The target is a DUF3077 domain-containing protein from the Pseudomonas aeruginosa group.

Target sequence: MTMLSPVNLDADITRQRLEAAFIKLRHLMHDSSDQKRQQYHGMAQGVLIAMHAVMLLDDAVFDSRTAELASEL

Starting nanobody, numbered sequentially along the chain: DVQLVESGGGLVQPGGSLRLSCAASGFTSSINLMGWFRQAPGKEREFIGAITIRRGIIWYAYSEKGRFTISRDNSKNTLYLQMNSLRPEDTAVYYCAAVTFYKKFLGISVYWGQGTLVTVSS

In silico complex, binder last:
């Protein structure tokens, strides 16, 4: 199956897409409460972790955005 | 290139446990992120959780907290998924994925294993 082949992604386009997803998920979190808020927070945090892992965010920016997002729960 | 081979799947009764393994080979020093996904028949592929290689940050899909645990061995070339309290709805093909980062202009590559079948049935 083609899903077993490697997927190659442009780093600049991937950064743009992940930043857009983060902004959207953070907005959805702010508009939500209870269980949905926690779910959107987890998704937004997951985007930050992924960006950081592939070197699209440095340590300082990752740590700062993680703390800021947590304070907004 | 990176090759991923999952193992440890099989038939297990409800309430049982399994540990899946994902052995990475090839250019493993370029791996930045590894994770587990699954796909049940007739459903879309579902994220389970992942671990970052450099800092060891682990995160899970919200729905999967509590029963599944991700870990890596000391060599950092084998990813594990410990699955406890298995239910029939956990029946799926389980996939390992690895994400590599090359030079900025070359981008990001996502590698997949062929999957290992887990069947939870009486």
């Amino acid at each position: 199956m083609t899903m077993l082949s490697p997927v190659n992604l442009d780093a600049d386009i991937t950064r743009q897409r992940l930043e857009a997803a983060f902004i959207k998920l953070r907005h959805l979190m702010h508009d939500s409460s209870d269980q949905k808020r926690q779910q959107y927070h987890g998704m937004a945090q997951g985007v930050l972790i992924a960006m950081h892992a592939v070197m699209l965010l440095d340590d300082a920016v990752f740590d700062s955005r993680t703390a800021e997002l947590a304070s907004e729960l | 290139d990176v090759q991923l081979v999952e193992s440890g799947g099989g038939l297990v009764q409800p309430g049982g446990s399994l540990r899946l393994s994902c052995a990475a080979s090839g250019f493993t020093s370029s791996i930045n992120l590894m994770g587990w996904f699954r796909q049940a028949p007739g459903k879309e592929r579902e994220f389970i959780g992942a671990i970052t290689i450099r800092r060891g940050i682990i995160w899970y899909a919200y729905s999967e907290k509590g029963r599944f645990t991700i870990s890596r061995d000391n060599s950092k070339n084998t990813l594990y998924l410990q699955m406890n309290s298995l239910r029939p709805e956990d029946t799926a093909v389980y996939y390992c994925a690895a994400v590599t980062f090359y030079k900025k202009f070359l981008g990001i590559s996502v590698y997949w294993g062929q999957g290992t079948l887990v069947t939870v049935s009486s």

All structures and effects described here come from computational prediction, not measurement.

## Variant 1

Q: How does the starting nanobody respond to R54G in CDR2 and I108V in CDR3?

A: It is far less likely to bind, by the model. R54 originally hydrogen-bonds to target H52 and forms a salt bridge with target D59, while I108 rests against target L9, A11, T14 and V54. Both side chains shrink, but the variant cannot be placed reliably, and either mutation could be responsible.

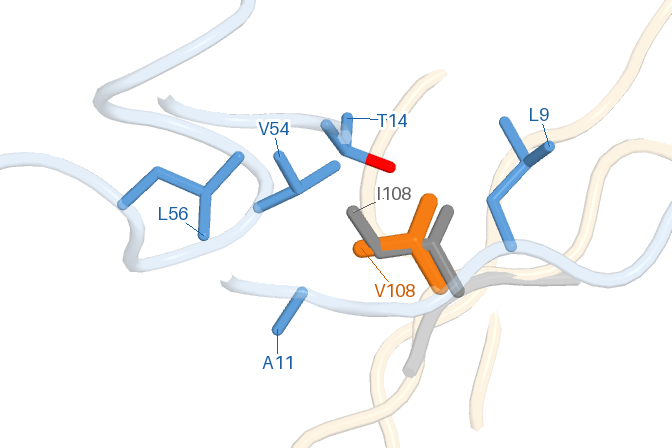
I108V beside target L9, A11, T14 and V54, with the old side chain gray, the new one orange and the target blue. Dashes in these pictures mark polar contacts in a single prediction; a bond that most other predictions lack is treated as absent in the text.

## Variant 2

Q: What happens with L33Q in CDR1, R55L in CDR2 and F101Y in CDR3?

A: Predicted binding is greatly reduced, and no dependable binding arrangement emerges. In the starting design, L33 touches target A53, F101 touches target V54 and M55, and R55 pairs with target D59 and D63. Removing that charge or adding polarity at nonpolar contacts could explain the drop.

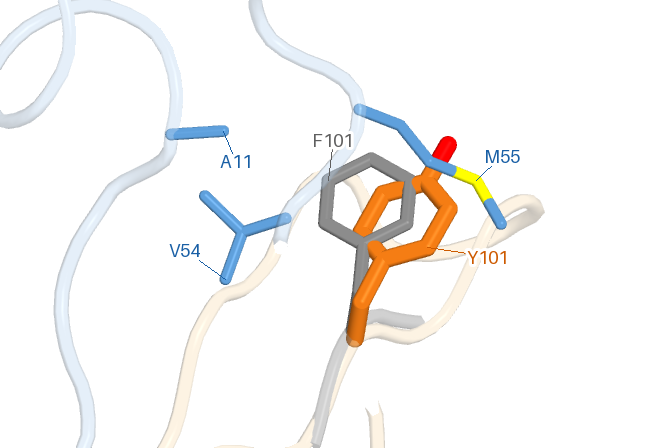
F101Y, overlaid on the earlier design's pose, near target A11, V54 and M55.

## Variant 3

Q: Where does N32T in CDR1 rank when paired with I108P?

A: The pair ranks lower than the start. Binder position 32 keeps its hydrogen bond to target A53's backbone, and 108 keeps its own to target L9's. Proline loses contact with target A11, a possible cause that this variant does not isolate.

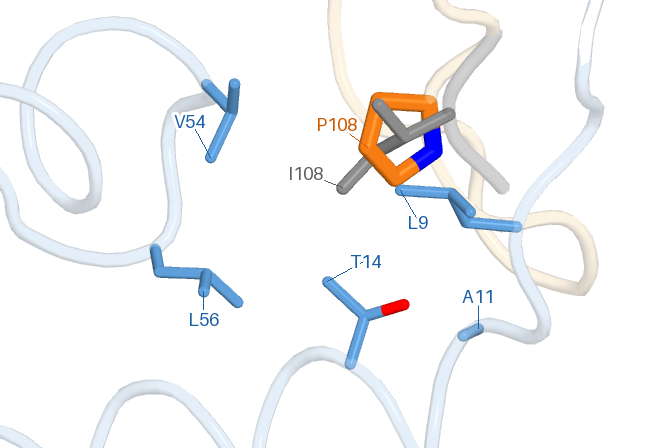
I108P among target L9, A11, T14 and V54.

## Variant 4

Q: What does L106N in CDR3 do?

A: It is predicted to strengthen binding, and this variant becomes the template for further mutations. Leucine only grazes target L9, whereas N106 forms a backbone hydrogen bond with target A11 and another hydrogen bond with target D12. A polar amide appears to suit this acidic neighbor.

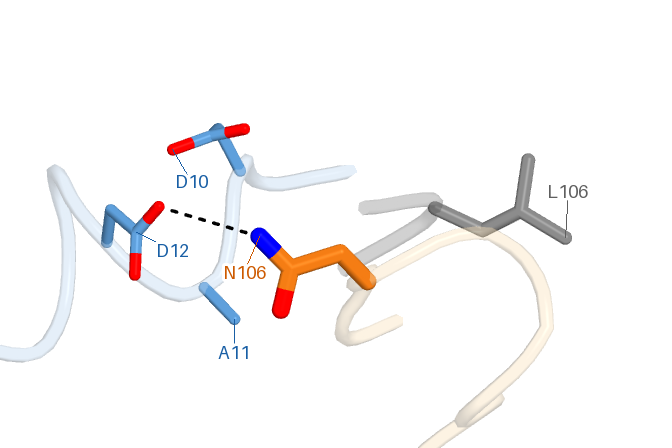
L106N beside target D10, A11 and D12.

## Variant 5

Q: How does the template fare with L33F, plus G107T in CDR3?

A: The variant comes out ahead in the prediction and becomes the template. F33 extends leucine's contact with target A53 to A50 and V54. T107 rests on target N8, where glycine only brushed target L9 and A11. Elsewhere, binder F101 gains target A11 and binder V99 loses target V54. Fuller packing at either mutated position may account for the gain.

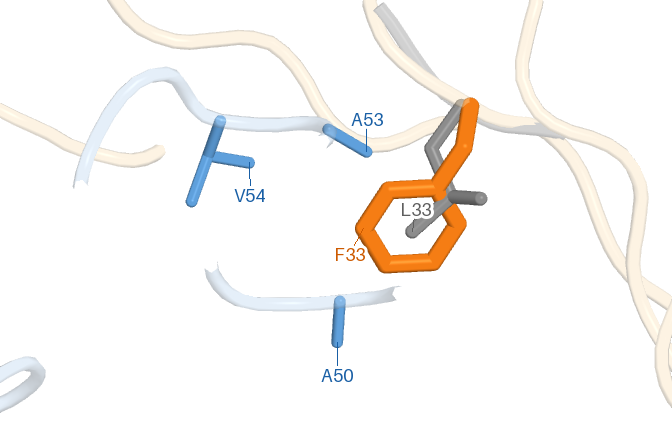
L33F with target A50, A53 and V54.

## Variant 6

Q: What follows from R54S, R55Q and W59A, all in CDR2?

A: This variant ranks far lower than the template. The salt bridges to target D59 and D63 disappear, as does the hydrogen bond to target H52. Tryptophan covered target G46 and I49, but alanine scarcely reaches I49. Lost charge pairing and lost packing may both contribute.

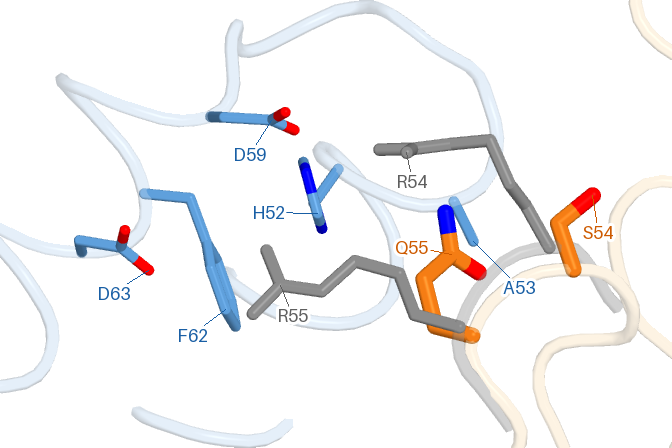
R55Q and R54S near target H52, D59 and D63.

## Variant 7

Q: What is the effect of F101Y with N106L?

A: Predicted binding is reduced. Y101 keeps phenylalanine's contacts with target A11, V54 and M55. L106 retains the backbone bond to target A11 but loses the hydrogen bond to target D12, the likelier cause given variant 4.

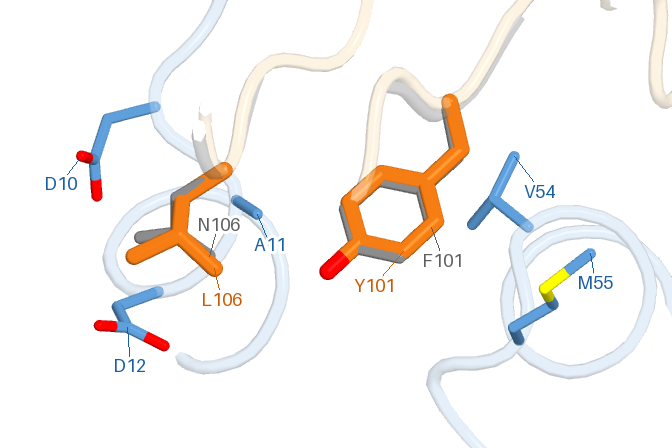
F101Y and N106L with target A11, D12, V54 and M55.

## Variant 8

Q: How does N106F alone compare with the template?

A: It comes out behind in the prediction. The backbone bond survives and the ring lies against target A11 and D12, but the hydrogen bond to D12 is gone. Nonpolar contact seems a poor substitute beside a carboxylate.

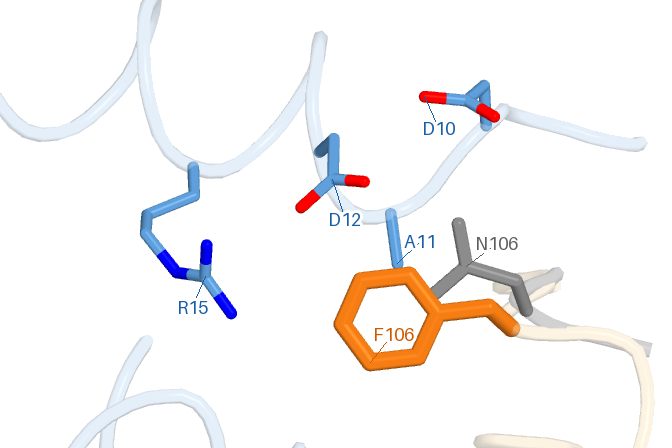
N106F near target D10, A11, D12 and R15.

## Variant 9

Q: What happens when W59Y joins the CDR3 mutations F101A and F105T?

A: Predicted binding is improved, making this the template. Y59 keeps tryptophan's contacts with target G46 and I49 and adds a hydrogen bond to target G42's backbone. A101 holds target V54 but gives up A11 and M55, and binder K103 now meets that methionine. Binder position 105 has no stable contact before or after. Binder Q114 gains a hydrogen bond to target T2, while F33 loses target A50. The new bonds may help, but no single mutation can be credited.

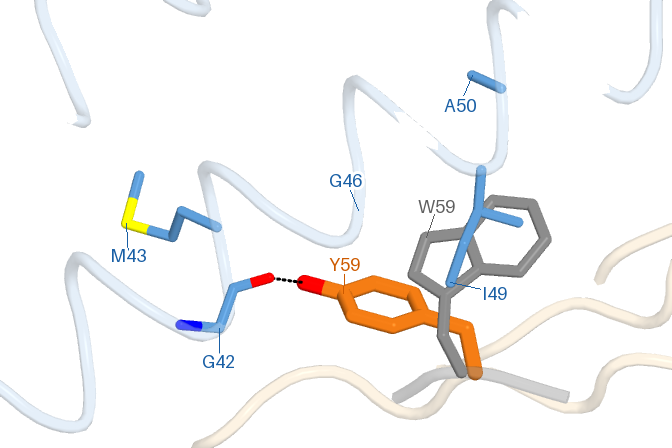
W59Y alongside target G42, G46 and I49.

## Variant 10

Q: How do R55D, Y59N and N106H affect the template?

A: They are predicted to weaken binding sharply. D55 loses both salt bridges and puts negative charge near acidic target D59 and D63. N59 keeps target I49 but loses G42 and G46. Since H106 preserves the bonds to target A11 and D12, the CDR2 mutations are the likelier causes.

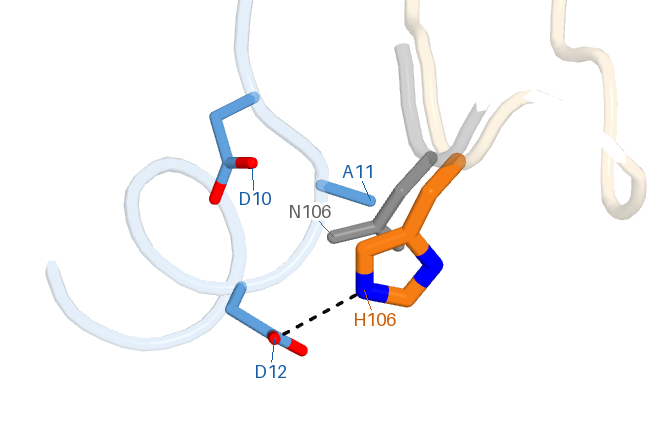
N106H beside target D10, A11 and D12.

## Variant 11

Q: What does K103V in CDR3 do?

A: Predicted binding is essentially unchanged, and the template keeps K103. Lysine lies against target M55 while valine hardly reaches it, suggesting that this contact contributes little.

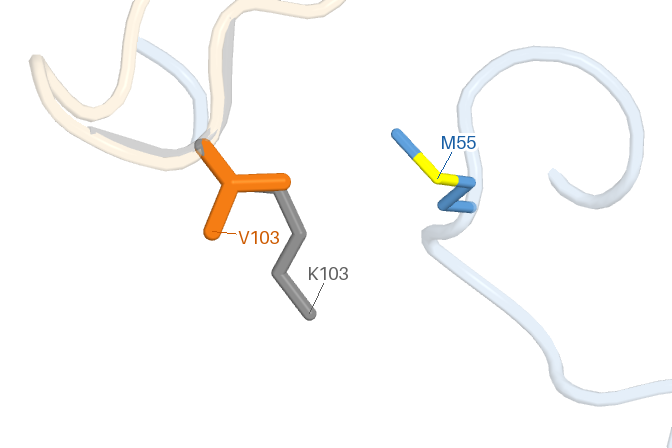
K103V next to target M55.

## Variant 12

Q: Where does a variant with A101L and the CDR2 mutations T52F and I57Y rank?

A: It ranks far lower. Y57 loses isoleucine's contacts with target I49 and F62. F52 touches target H52 as well as A53, and L101 trades target V54 for M55. Binder N32 and F33 also lose target V54, so the bulkier side chains may together disturb a close fit.

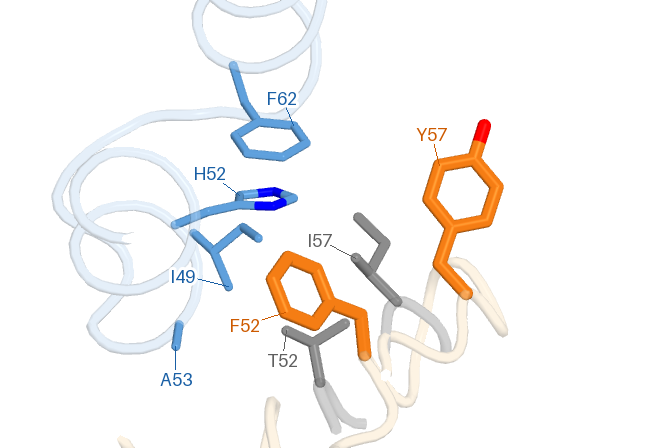
T52F and I57Y with target I49, H52, A53 and F62.

## Variant 13

Q: What is the outcome of I108S alone?

A: By the model, the nanobody is far less likely to bind. I108 forms a backbone bond with target L9 and nestles against target A11, T14 and V54. The serine variant has no reliable placement, plausibly because a small polar side chain cannot fill this largely nonpolar site.

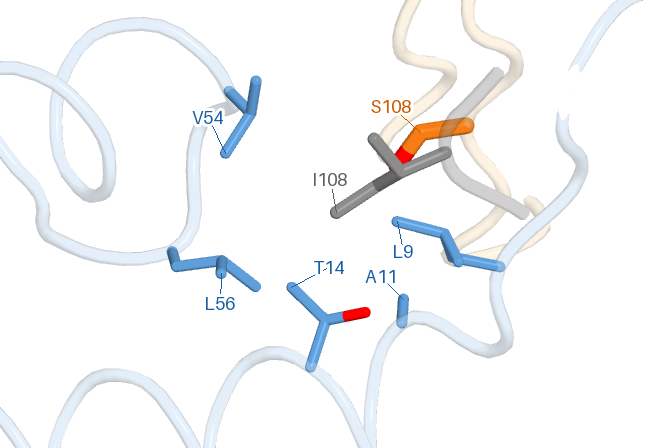
I108S, overlaid on the earlier design's pose, among target L9, A11, T14 and V54.

## Variant 14

Q: How do N106R and V110L, both in CDR3, fare?

A: They come out behind in the prediction. R106 replaces the hydrogen bond to target D12 with a salt bridge, and the backbone bonds from 106 to target A11 and from 110 to target V7 persist. Binder T107 loses target N8, but the contacts do not clearly explain the decline.

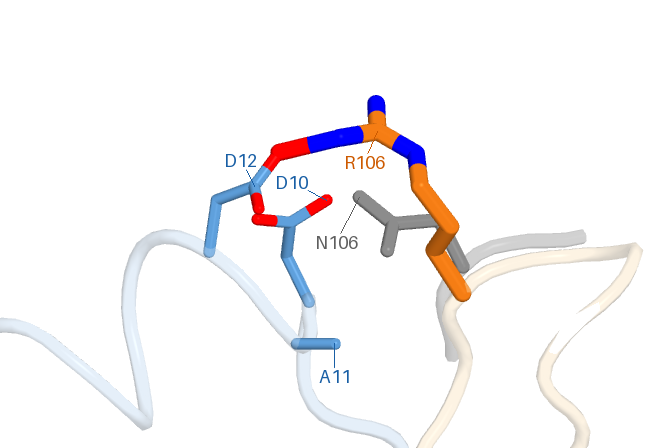
N106R near target D10, A11 and D12.

## Variant 15

Q: What results from R55K with N106S?

A: The pair is predicted to weaken binding. K55 still touches target H52 but, despite its charge, loses the salt bridges to target D59 and D63. S106 keeps its backbone bond but loses target D12. Both replacements may lack the reach or geometry these acidic partners need.

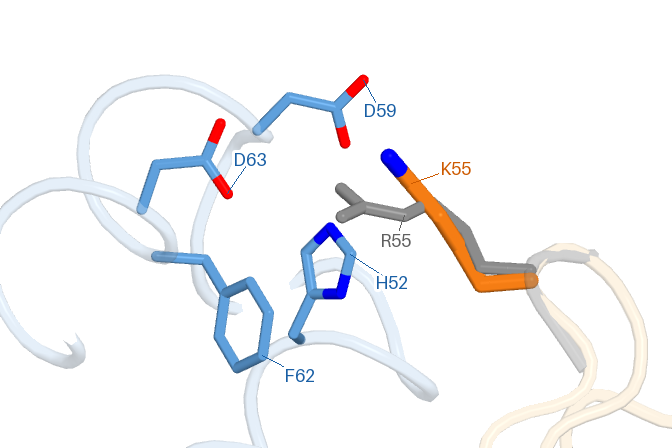
R55K with target H52, D59, F62 and D63.

## Variant 16

Q: How does combining I57L, Y59W and V110I turn out?

A: The variant ranks about level with the template, which is retained. L57 keeps target F62 but loses I49. W59 exchanges target G42 for A50, and I110 preserves the backbone bond to target V7. These conservative mutations may each be tolerated, or their effects may cancel.

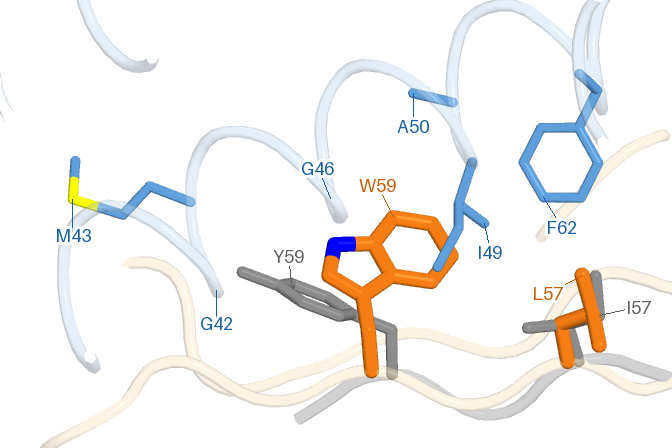
Y59W and I57L near target G42, G46, I49, A50 and F62.

## Variant 17

Q: What effect does S109D in CDR3 have?

A: Predicted binding is reduced. Both residues hydrogen-bond to target N8, although binder T107 now loses that neighbor and I108 gains packing with target L9. The contacts give no clear cause, but added negative charge may be unwelcome along a target segment containing D10 and D12.

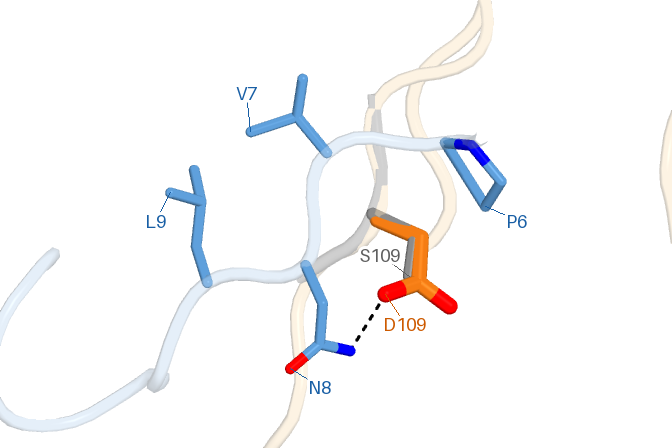
S109D alongside target P6, V7, N8 and L9.

## The design and its target

Variant 9 is the best overall and ranks far higher than the start in the prediction. It carries L33F, W59Y, F101A, F105T, L106N and G107T.

Final sequence: DVQLVESGGGLVQPGGSLRLSCAASGFTSSINFMGWFRQAPGKEREFIGAITIRRGIIYYAYSEKGRFTISRDNSKNTLYLQMNSLRPEDTAVYYCAAVTAYKKTNTISVYWGQGTLVTVSS

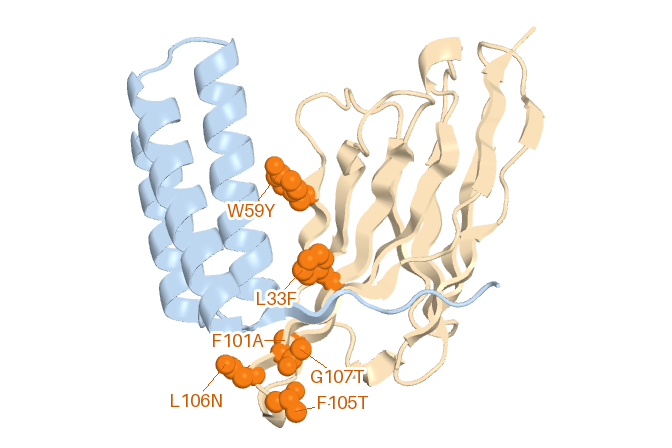
The final complex, with the target pale blue, the binder pale orange and side chains that differ from the start as orange spheres.

The predictions favor a CDR3 that runs along target V7, L9 and A11, making backbone hydrogen bonds from binder positions 110, 108 and 106. Single mutations give the clearest support to hydrophobic isoleucine at 108 and to asparagine at 106, facing target D12. They also favor serine over aspartate at binder 109, while 103 tolerates valine.

Against the target's helices, the evidence comes from combined mutations. The favored binder has R54 and R55 opposite target D59 and D63, an aliphatic residue at 57, and an aromatic ring at 59 over target G46 and I49. Its F33 covers target A53 and V54.

The predictions argue against shrinking binder I108 or making it polar, placing hydrophobic residues at 106, replacing the CDR2 arginines, removing the ring at 59, and enlarging 52, 57 and 101 together.